The target is a LysR-family regulatory helix-turn-helix protein from Thermoactinomycetaceae, or possibly one domain of it.

Target sequence: MEIYQLRYFLTIVKCKNFTKAAKQLHITQPALSKQMKCLEEEMRQKLLLRTRKGVQLTPEGKLLKKHAETILMEVEKVNQYIKKESV

Starting antibody Fv, with VH and VL each numbered sequentially: VH: EVQLVESGGGLVQPGGSLRLSCAASGFTDDYAFVHWVRQAPGKGLEWVAKIIPAYGSAYYADSVKGRFTISADTSKNTAYLQMNSLRAEDTAVYYCSRGGSSSSRLLPEYWGQGTLVTVSS VL: DIQMTQSPSSLSASVGDRVTITCRASQDIYNFLAWYQQKPGKAPKLLIYSADSLKSGVPSRFSGSRSGTDFTLTISSLQPEDFATYYCQQNYSNYPYTFGQGTKVEIK

Predicted structure:
Amino acid sequence: MEIYQLRYFLTIVKCKNFTKAAKQLHITQPALSKQMKCLEEEMRQKLLLRTRKGVQLTPEGKLLKKHAETILMEVEKVNQYIKKESV
Amino acid sequence: EVQLVESGGGLVQPGGSLRLSCAASGFTDDYAFVHWVRQAPGKGLEWVAKIIPAYGSAYYADSVKGRFTISADTSKNTAYLQMNSLRAEDTAVYYCSRGGSSSSRLLPEYWGQGTLVTVSS
Amino acid sequence: DIQMTQSPSSLSASVGDRVTITCRASQDIYNFLAWYQQKPGKAPKLLIYSADSLKSGVPSRFSGSRSGTDFTLTISSLQPEDFATYYCQQNYSNYPYTFGQGTKVEIK
Repeated sequence: MEIYQLRYFLTIVKCKNFTKAAKQLHITQPALSKQMKCLEEEMRQKLLLRTRKGVQLTPEGKLLKKHAETILMEVEKVNQYIKKESV
Repeated sequence: EVQLVESGGGLVQPGGSLRLSCAASGFTDDYAFVHWVRQAPGKGLEWVAKIIPAYGSAYYADSVKGRFTISADTSKNTAYLQMNSLRAEDTAVYYCSRGGSSSSRLLPEYWGQGTLVTVSS
Repeated sequence: DIQMTQSPSSLSASVGDRVTITCRASQDIYNFLAWYQQKPGKAPKLLIYSADSLKSGVPSRFSGSRSGTDFTLTISSLQPEDFATYYCQQNYSNYPYTFGQGTKVEIK
């Protein structure tokens, strides 16, 4: 599980659409879809469901969303604590 | 330049609802937090809620959880605070604040002018 | 929640005085502390981030320091425009962020 996969996952959840998420991330939709398939294979669980109303979360996807949000906030804290740039 | 403008404040009865808006202009990092911070008359600052617009990830103070909803529309560069079941203790000036880019994404760095919410019967 | 205990709650000082305001965190927050200045009727203004880093455009008479969970804002030579209320704020916890109760600085 890679940090960039968590960013991709959360972006899809927000956009509710793979094409919109890929555009926001500046990658191709096939590349984004491949990374989510890899993540789901590693977790041995479906995280995302494509429906007529857009992308929905499975129960496992809801759990991942909660933890991914926490993980990415910790990444931002590390950047602020160690990486010191002018504001 | 970054500019934040709040709107939607006013007088409302207890149990009522209001929706605040925070329109941003200038440089915007959708991974920077947008915050709502309030200040009751003559009192200190209280953090209320924050959102990461890029993810829609939202967080709330216990005092407002379940009654307030923060949201963001990145296409309009605008954040919102939907306030329901308002109480007298919610009376305050509500400030919108936004983090900067990179190593300042977490901070309430840029602030709007505030919008007054008065909850009174 | 992380409590930020700020002291004093108010002070009066003369132009040119050295002013010191302190803030204590209820647990280790590393350098995740900011200082804000708020003048009457205005929004807060960020002065110092990461405990001791001065925001661009803030006068050099302002400085911050950290010793463990104790944080200090110092104004080396108080000016008339420094009349304001000052707040510390921690952003170490993911949420909530918490502010100190404020220190009102009055110019004699």

All structures and effects on binding described here are computed predictions rather than measurements.

Is the candidate with VH phenylalanine 33 to methionine, VH serine 57 to glutamine and VL phenylalanine 32 to valine a poorer binder than the starting design?

Prediction: Yes, a far poorer binder, so the edits are dropped. VL Phe32 in CDR-L1 lies against target Lys77, Gln80 and Tyr81, whereas valine reaches only Tyr81. Both VH positions keep their target partners, Met73 and Glu69, which suggests that the missing VL ring is costly.

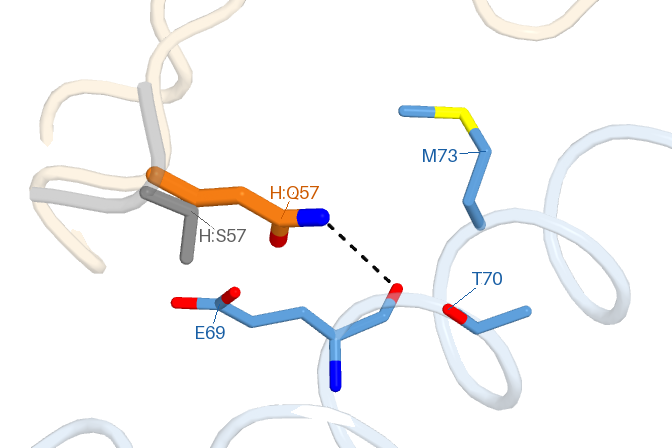
VH serine 57 to glutamine, with the old side chain gray, the new one orange and target Glu69, Thr70 and Met73 blue. These views use one predicted model apiece and draw its polar contacts as dashes; the text counts only contacts that most of the models share.

Would the candidate with VH tyrosine 55 to arginine, serine 102 to proline and glutamate 109 to glutamine bind less well than the starting design?

Prediction: Yes, far less well, and it cannot be placed reliably on the target. VH Tyr55 in CDR-H2 hydrogen-bonds to target Arg7 and nestles against Leu10 and Leu72. Arginine would bring a like charge toward Arg7, while proline may distort CDR-H3.

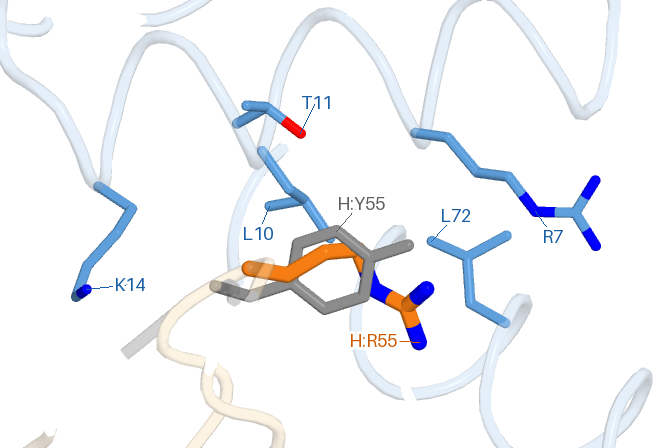
VH tyrosine 55 to arginine, near target Arg7, Leu10 and Leu72.

How do VH serine 57 to arginine, VL tyrosine 49 to phenylalanine and VL aspartate 52 to threonine change affinity?

Prediction: They probably lower it greatly. VH Arg57 gains a salt bridge to target Glu69, but VL position 52 loses one to target Lys84. Without its hydroxyl, VL framework position 49 no longer bonds to the backbone of target Glu85 and Val87, plausibly loosening the target's C-terminal tail.

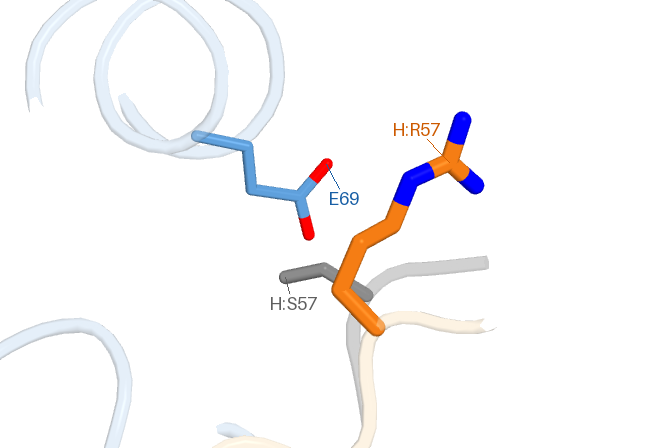
VH serine 57 to arginine, beside target Glu69.

Is the candidate with VH tyrosine 55 to lysine, VL serine 53 to threonine and VL asparagine 94 to serine a poorer binder than the starting design?

Prediction: Yes, far poorer, with no dependable binding arrangement. Lysine likely fits badly beside target Arg7 and the neighboring leucines. The hydrogen bond from VL Asn94 in CDR-L3 to target Lys77 is also at risk.

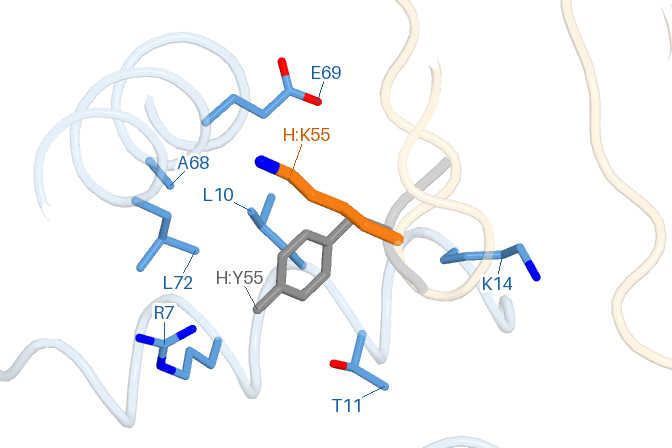
VH tyrosine 55 to lysine, overlaid on the earlier design's pose near target Arg7, Leu10 and Leu72.

Would the candidate with VH phenylalanine 33 to tyrosine, VH glycine 56 to arginine and VL serine 56 to glycine bind less well than the starting design?

Prediction: Yes, less well. VH Arg56 sits against target Lys14, where the positive charges may repel, and VH Tyr33 in CDR-H1 only grazes target Met73. VL Gly56 preserves the backbone bond to target Val87, but VL Asn94 loses its bond to target Lys77.

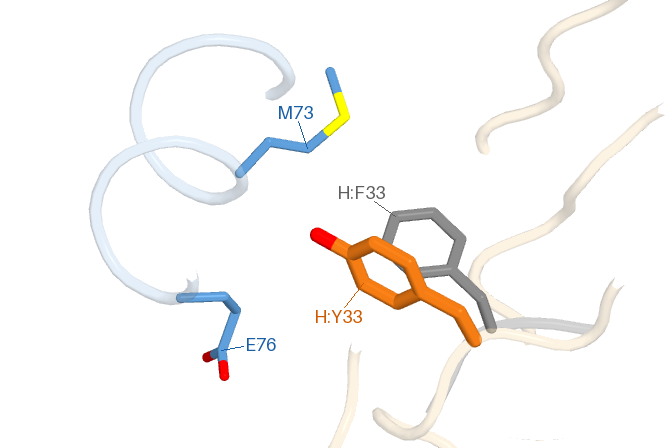
VH phenylalanine 33 to tyrosine, near target Met73 and Glu76.

How do VH arginine 105 to glutamate, VL asparagine 91 to serine and VL serine 93 to threonine change affinity?

Prediction: They probably lower it sharply, and no trustworthy complex emerges. VH Arg105 in CDR-H3 forms a salt bridge with target Glu76, so reversing its charge likely turns attraction into repulsion. The original VL residues have little contact to lose.

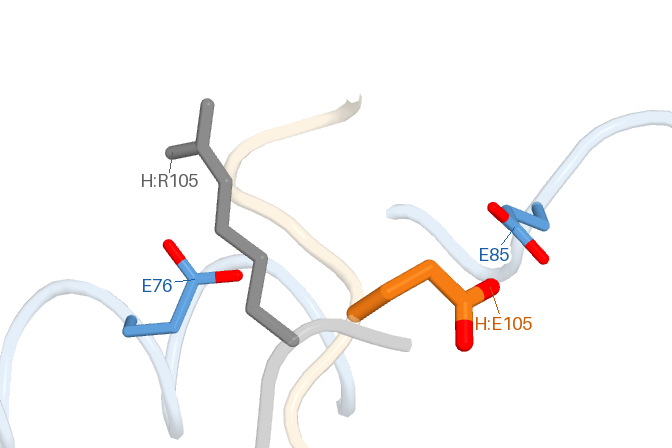
VH arginine 105 to glutamate, with target Glu76 and Glu85.

Is the candidate with VH tyrosine 59 to tryptophan, VH leucine 106 to methionine and VL tyrosine 49 to lysine a poorer binder than the starting design?

Prediction: No, it is a better binder and becomes the best design so far. The broader ring of VH Trp59 in CDR-H2 covers target Glu69 as well as Met73, while VH Met106 stays against target Glu76 and Lys77. VL Lys49 trades the tyrosine's tail contacts for a salt bridge with target Glu85. Elsewhere, hydrogen bonds to target Gln80 and Glu85 appear and the Lys84 salt bridge goes. No single edit can be credited.

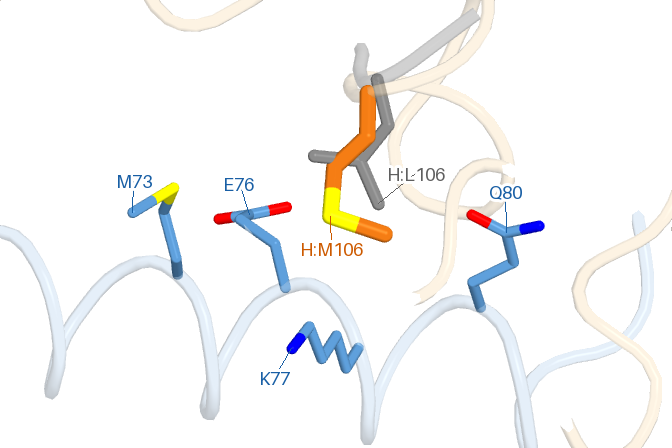
VH leucine 106 to methionine, among target Met73, Glu76, Lys77 and Gln80.

Would the candidate with VH glycine 56 to aspartate, VH serine 103 to asparagine and VL phenylalanine 32 to tyrosine bind less well than the best design so far?

Prediction: No, about as well, and the edits are not kept. VH Asp56 meets target Lys14, but VH Asn103 touches target Glu85 without the serine's hydrogen bond, and VL Tyr32 loses target Gln80. Gains and losses appear to cancel.

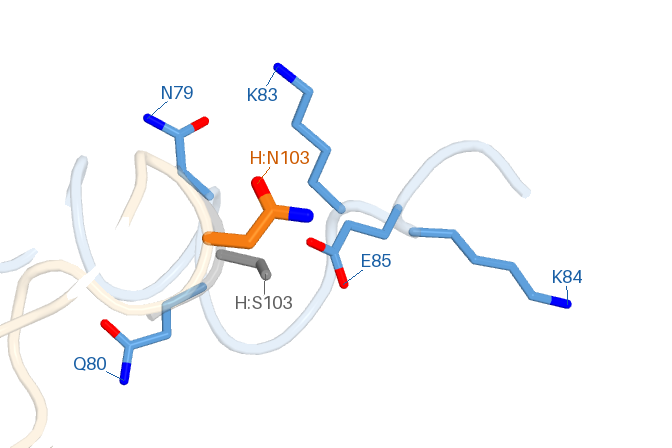
VH serine 103 to asparagine, near target Lys83 and Glu85.

How do VH tyrosine 55 to proline, VH serine 103 to glycine and VL asparagine 91 to glycine change affinity?

Prediction: They probably lower it greatly. VH Pro55 touches target Leu10 and Thr11 but gives up Arg7 and Leu72. The glycines, lacking side chains, forfeit hydrogen bonds to target Glu85 and Gln80, so the damage may be spread across the interface.

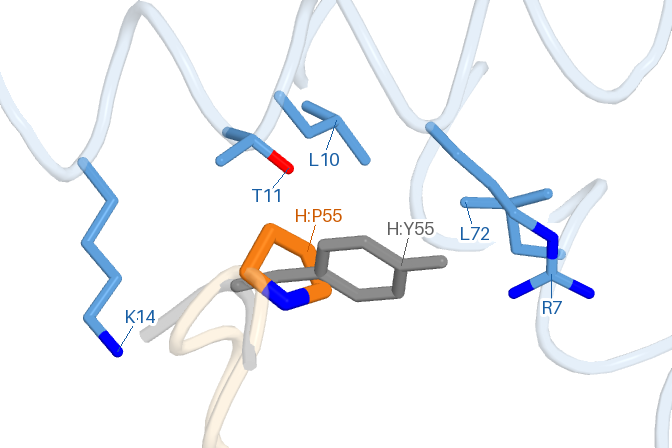
VH tyrosine 55 to proline, near target Arg7, Leu10, Thr11 and Leu72.

Is the candidate with VH phenylalanine 33 to proline, serine 101 to threonine and serine 103 to arginine a poorer binder than the best design so far?

Prediction: No, an equivalent binder, and it is set aside. VH Arg103 replaces a hydrogen bond to target Glu85 with a salt bridge, perhaps offsetting the contact with target Met73 that VH Pro33 loses. VH Thr101 makes no lasting contact.

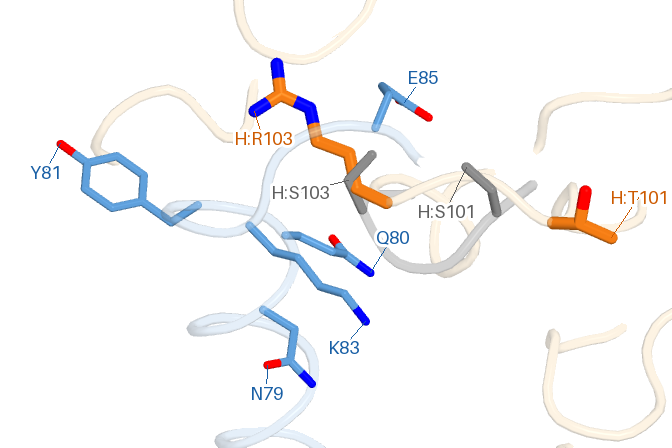
VH serine 103 to arginine and serine 101 to threonine, with target Lys83 and Glu85.

Would the candidate with VH serine 103 to asparagine, VH glutamate 109 to isoleucine and VL lysine 49 to tyrosine bind less well than the best design so far?

Prediction: No, it would bind better, and all three edits carry forward. VH Ile109 in CDR-H3 gives target Val87 a nonpolar neighbor where glutamate offered no stable contact. The restored VL Tyr49 also holds that valine, giving up the lysine's salt bridge, and VH Asn103 bonds to the backbone of target Lys83 and Glu85. Together they seem to secure the tail.

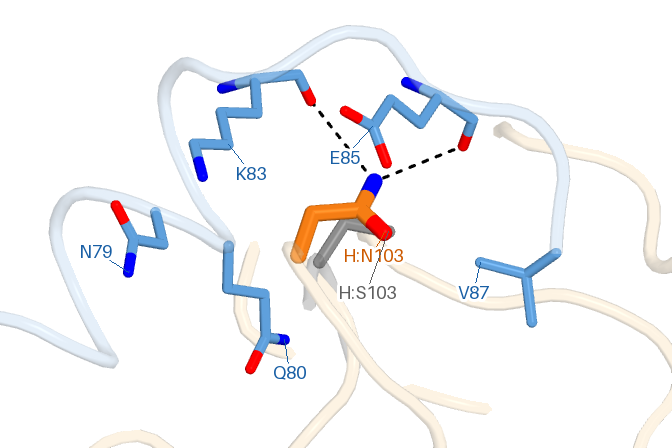
VH serine 103 to asparagine, with target Lys83, Glu85 and Val87.

How do VH asparagine 103 to arginine, VL serine 50 to histidine and VL lysine 55 to valine change affinity?

Prediction: They probably lower it. VH Arg103 rests against target Glu85 but lacks the asparagine's bonds to the tail backbone. In CDR-L2, VL His50 gains contact with target Gln80 and Lys83, and VL Val55 still meets target Val87, apparently without making up the difference.

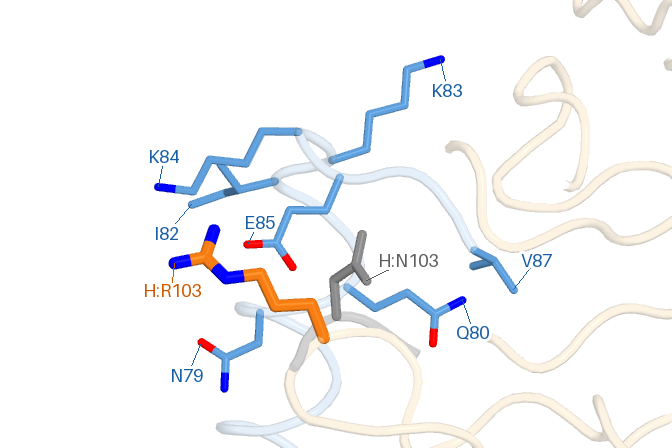
VH asparagine 103 to arginine, near target Lys83, Glu85 and Val87.

Is the candidate with VH alanine 54 to serine, VH arginine 105 to tryptophan and VL asparagine 91 to leucine a poorer binder than the best design so far?

Prediction: Yes, a poorer binder. VH Trp105 still touches target Glu76 but cannot pair with its charge, and VL Leu91 loses the hydrogen bond to target Gln80. These polar losses are plausible causes, since VH Ser54 retains the backbone bond to target Gln24.

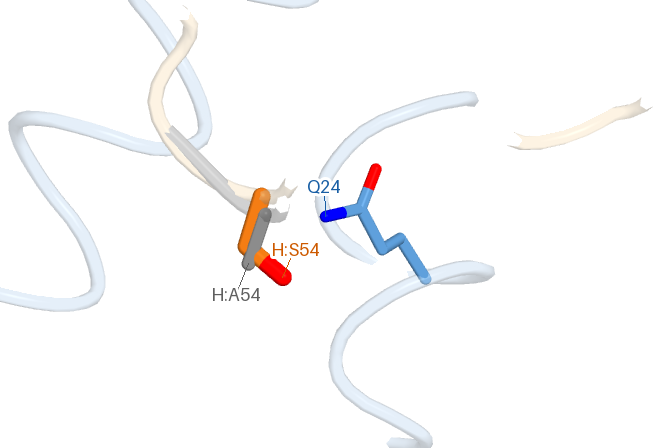
VH alanine 54 to serine, beside target Gln24.

Would the candidate with VH arginine 105 to glycine, VL phenylalanine 32 to tyrosine and VL serine 56 to alanine bind less well than the best design so far?

Prediction: Yes, far less well. VH Gly105 loses target Glu76 altogether, and nearby VH Asn103 releases the tail backbone. VL Ala56 keeps its backbone bond and VL Tyr32 was tolerated in an earlier combination, so a smaller, looser CDR-H3 surface is the likeliest explanation.

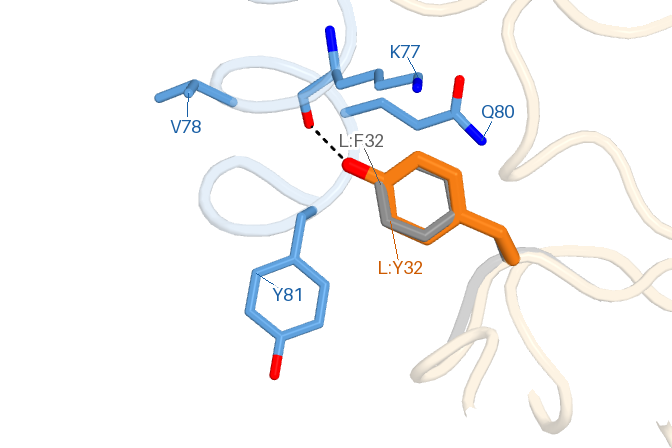
VL phenylalanine 32 to tyrosine, among target Lys77, Gln80 and Tyr81.

How do VH tyrosine 55 to lysine, VL asparagine 31 to glutamine and VL serine 50 to glycine change affinity?

Prediction: They probably lower it steeply, leaving the binder's placement uncertain. Lysine again removes the ring that fits against target Arg7, Leu10 and Leu72. Lengthening VL Asn31, which leans on target Tyr81, may contribute.

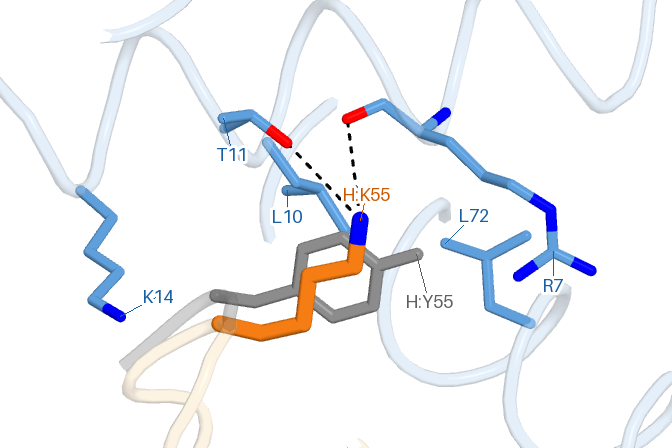
VH tyrosine 55 to lysine, near target Arg7, Leu10 and Leu72.

Is the candidate with VH asparagine 103 to glycine, VL tyrosine 92 to phenylalanine and VL asparagine 94 to tyrosine a poorer binder than the best design so far?

Prediction: No, an equivalent binder, and it is not adopted. VL Tyr94 spreads over target Thr70, Met73 and Lys77 and hydrogen-bonds to Glu74, while VL Phe92 keeps the backbone bond to target Lys77. The added CDR-L3 contact may balance the tail bonds lost with VH Gly103.

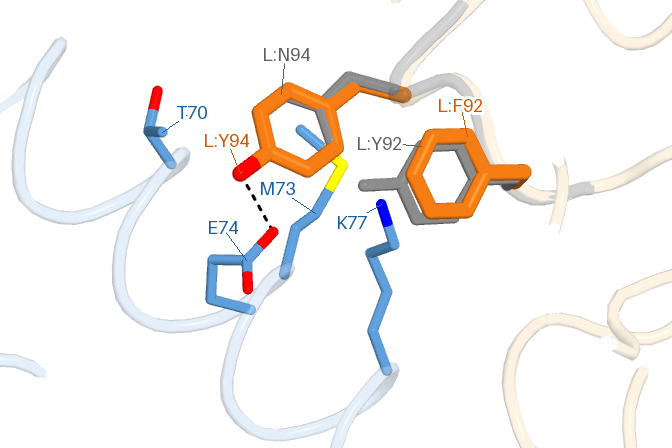
VL asparagine 94 to tyrosine and tyrosine 92 to phenylalanine, with target Thr70, Met73, Glu74 and Lys77.

Would the candidate with VH isoleucine 52 to glycine, VL serine 93 to glycine and VL asparagine 94 to serine bind less well than the best design so far?

Prediction: Yes, far less well. VL Ser94 keeps target Met73 but loses the bond to Lys77, which hardly explains so large a drop. VH Ile52 has no persistent target contact, so it may instead support the shape of CDR-H2.

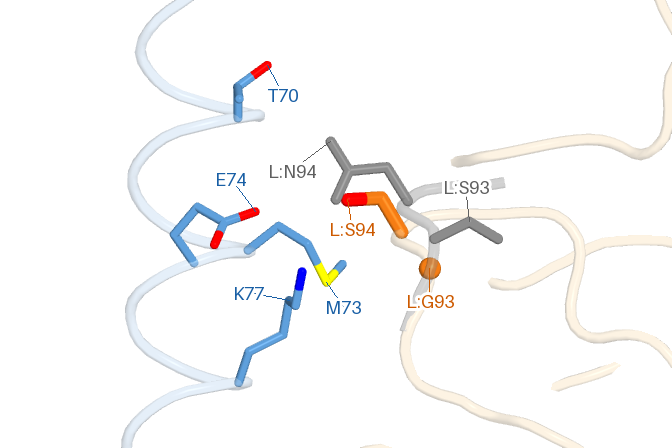
VL asparagine 94 to serine and serine 93 to glycine, near target Met73 and Lys77.

How do VH phenylalanine 33 to tyrosine, alanine 54 to proline and glycine 56 to aspartate change affinity?

Prediction: They probably raise it, and all are kept. VH Asp56 sets a negative charge against target Lys14, and VH Tyr33 stays on target Met73. VH Pro54 retains the backbone bond to target Gln24 and may stiffen CDR-H2. Hydrogen bonds to target Glu74 and Lys83 appear elsewhere, although VH Arg105 loses its salt bridge. The edits' separate contributions are unknown.

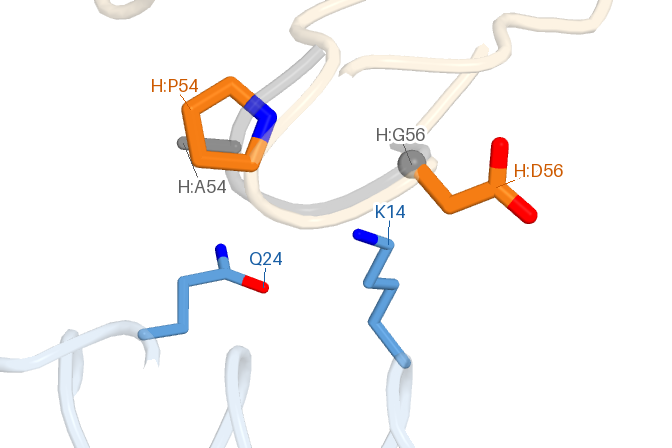
VH alanine 54 to proline and glycine 56 to aspartate, with target Lys14 and Gln24.

Which design is best overall?

This last candidate, predicted to bind far better than the starting design: VH: EVQLVESGGGLVQPGGSLRLSCAASGFTDDYAYVHWVRQAPGKGLEWVAKIIPPYDSAWYADSVKGRFTISADTSKNTAYLQMNSLRAEDTAVYYCSRGGSSNSRMLPIYWGQGTLVTVSS VL: DIQMTQSPSSLSASVGDRVTITCRASQDIYNFLAWYQQKPGKAPKLLIYSADSLKSGVPSRFSGSRSGTDFTLTISSLQPEDFATYYCQQNYSNYPYTFGQGTKVEIK

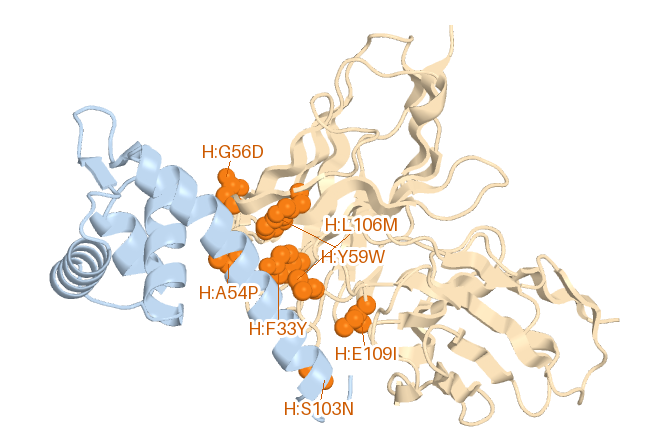
The final complex, with the target pale blue, the binder pale orange and side chains that differ from the start as orange spheres.

What does this target want from a binder?

Along the target's helices, the predictions favor aromatic and nonpolar side chains: VH Tyr55 against target Arg7, Leu10 and Leu72, VH Trp59 and Met106 around target Met73, and a ring at VL 32 against target Lys77 and Tyr81. Polar partners accompany them: VH Ser57 for target Glu69, VH Asp56 for target Lys14, and VH Arg105 for target Glu76, even without a salt bridge. At the tail, they favor hydrogen bonds to the target's backbone from VH Asn103 and VL Tyr49, with nonpolar VH Ile109 beside target Val87.

They disfavor replacing VH Tyr55 or Arg105, placing positive charge near target Arg7 or Lys14, shrinking VL Phe32, VL Asn94 or VH Ile52, and giving up tail bonds without compensation. Because every edit comes in a combination, each preference remains an inference.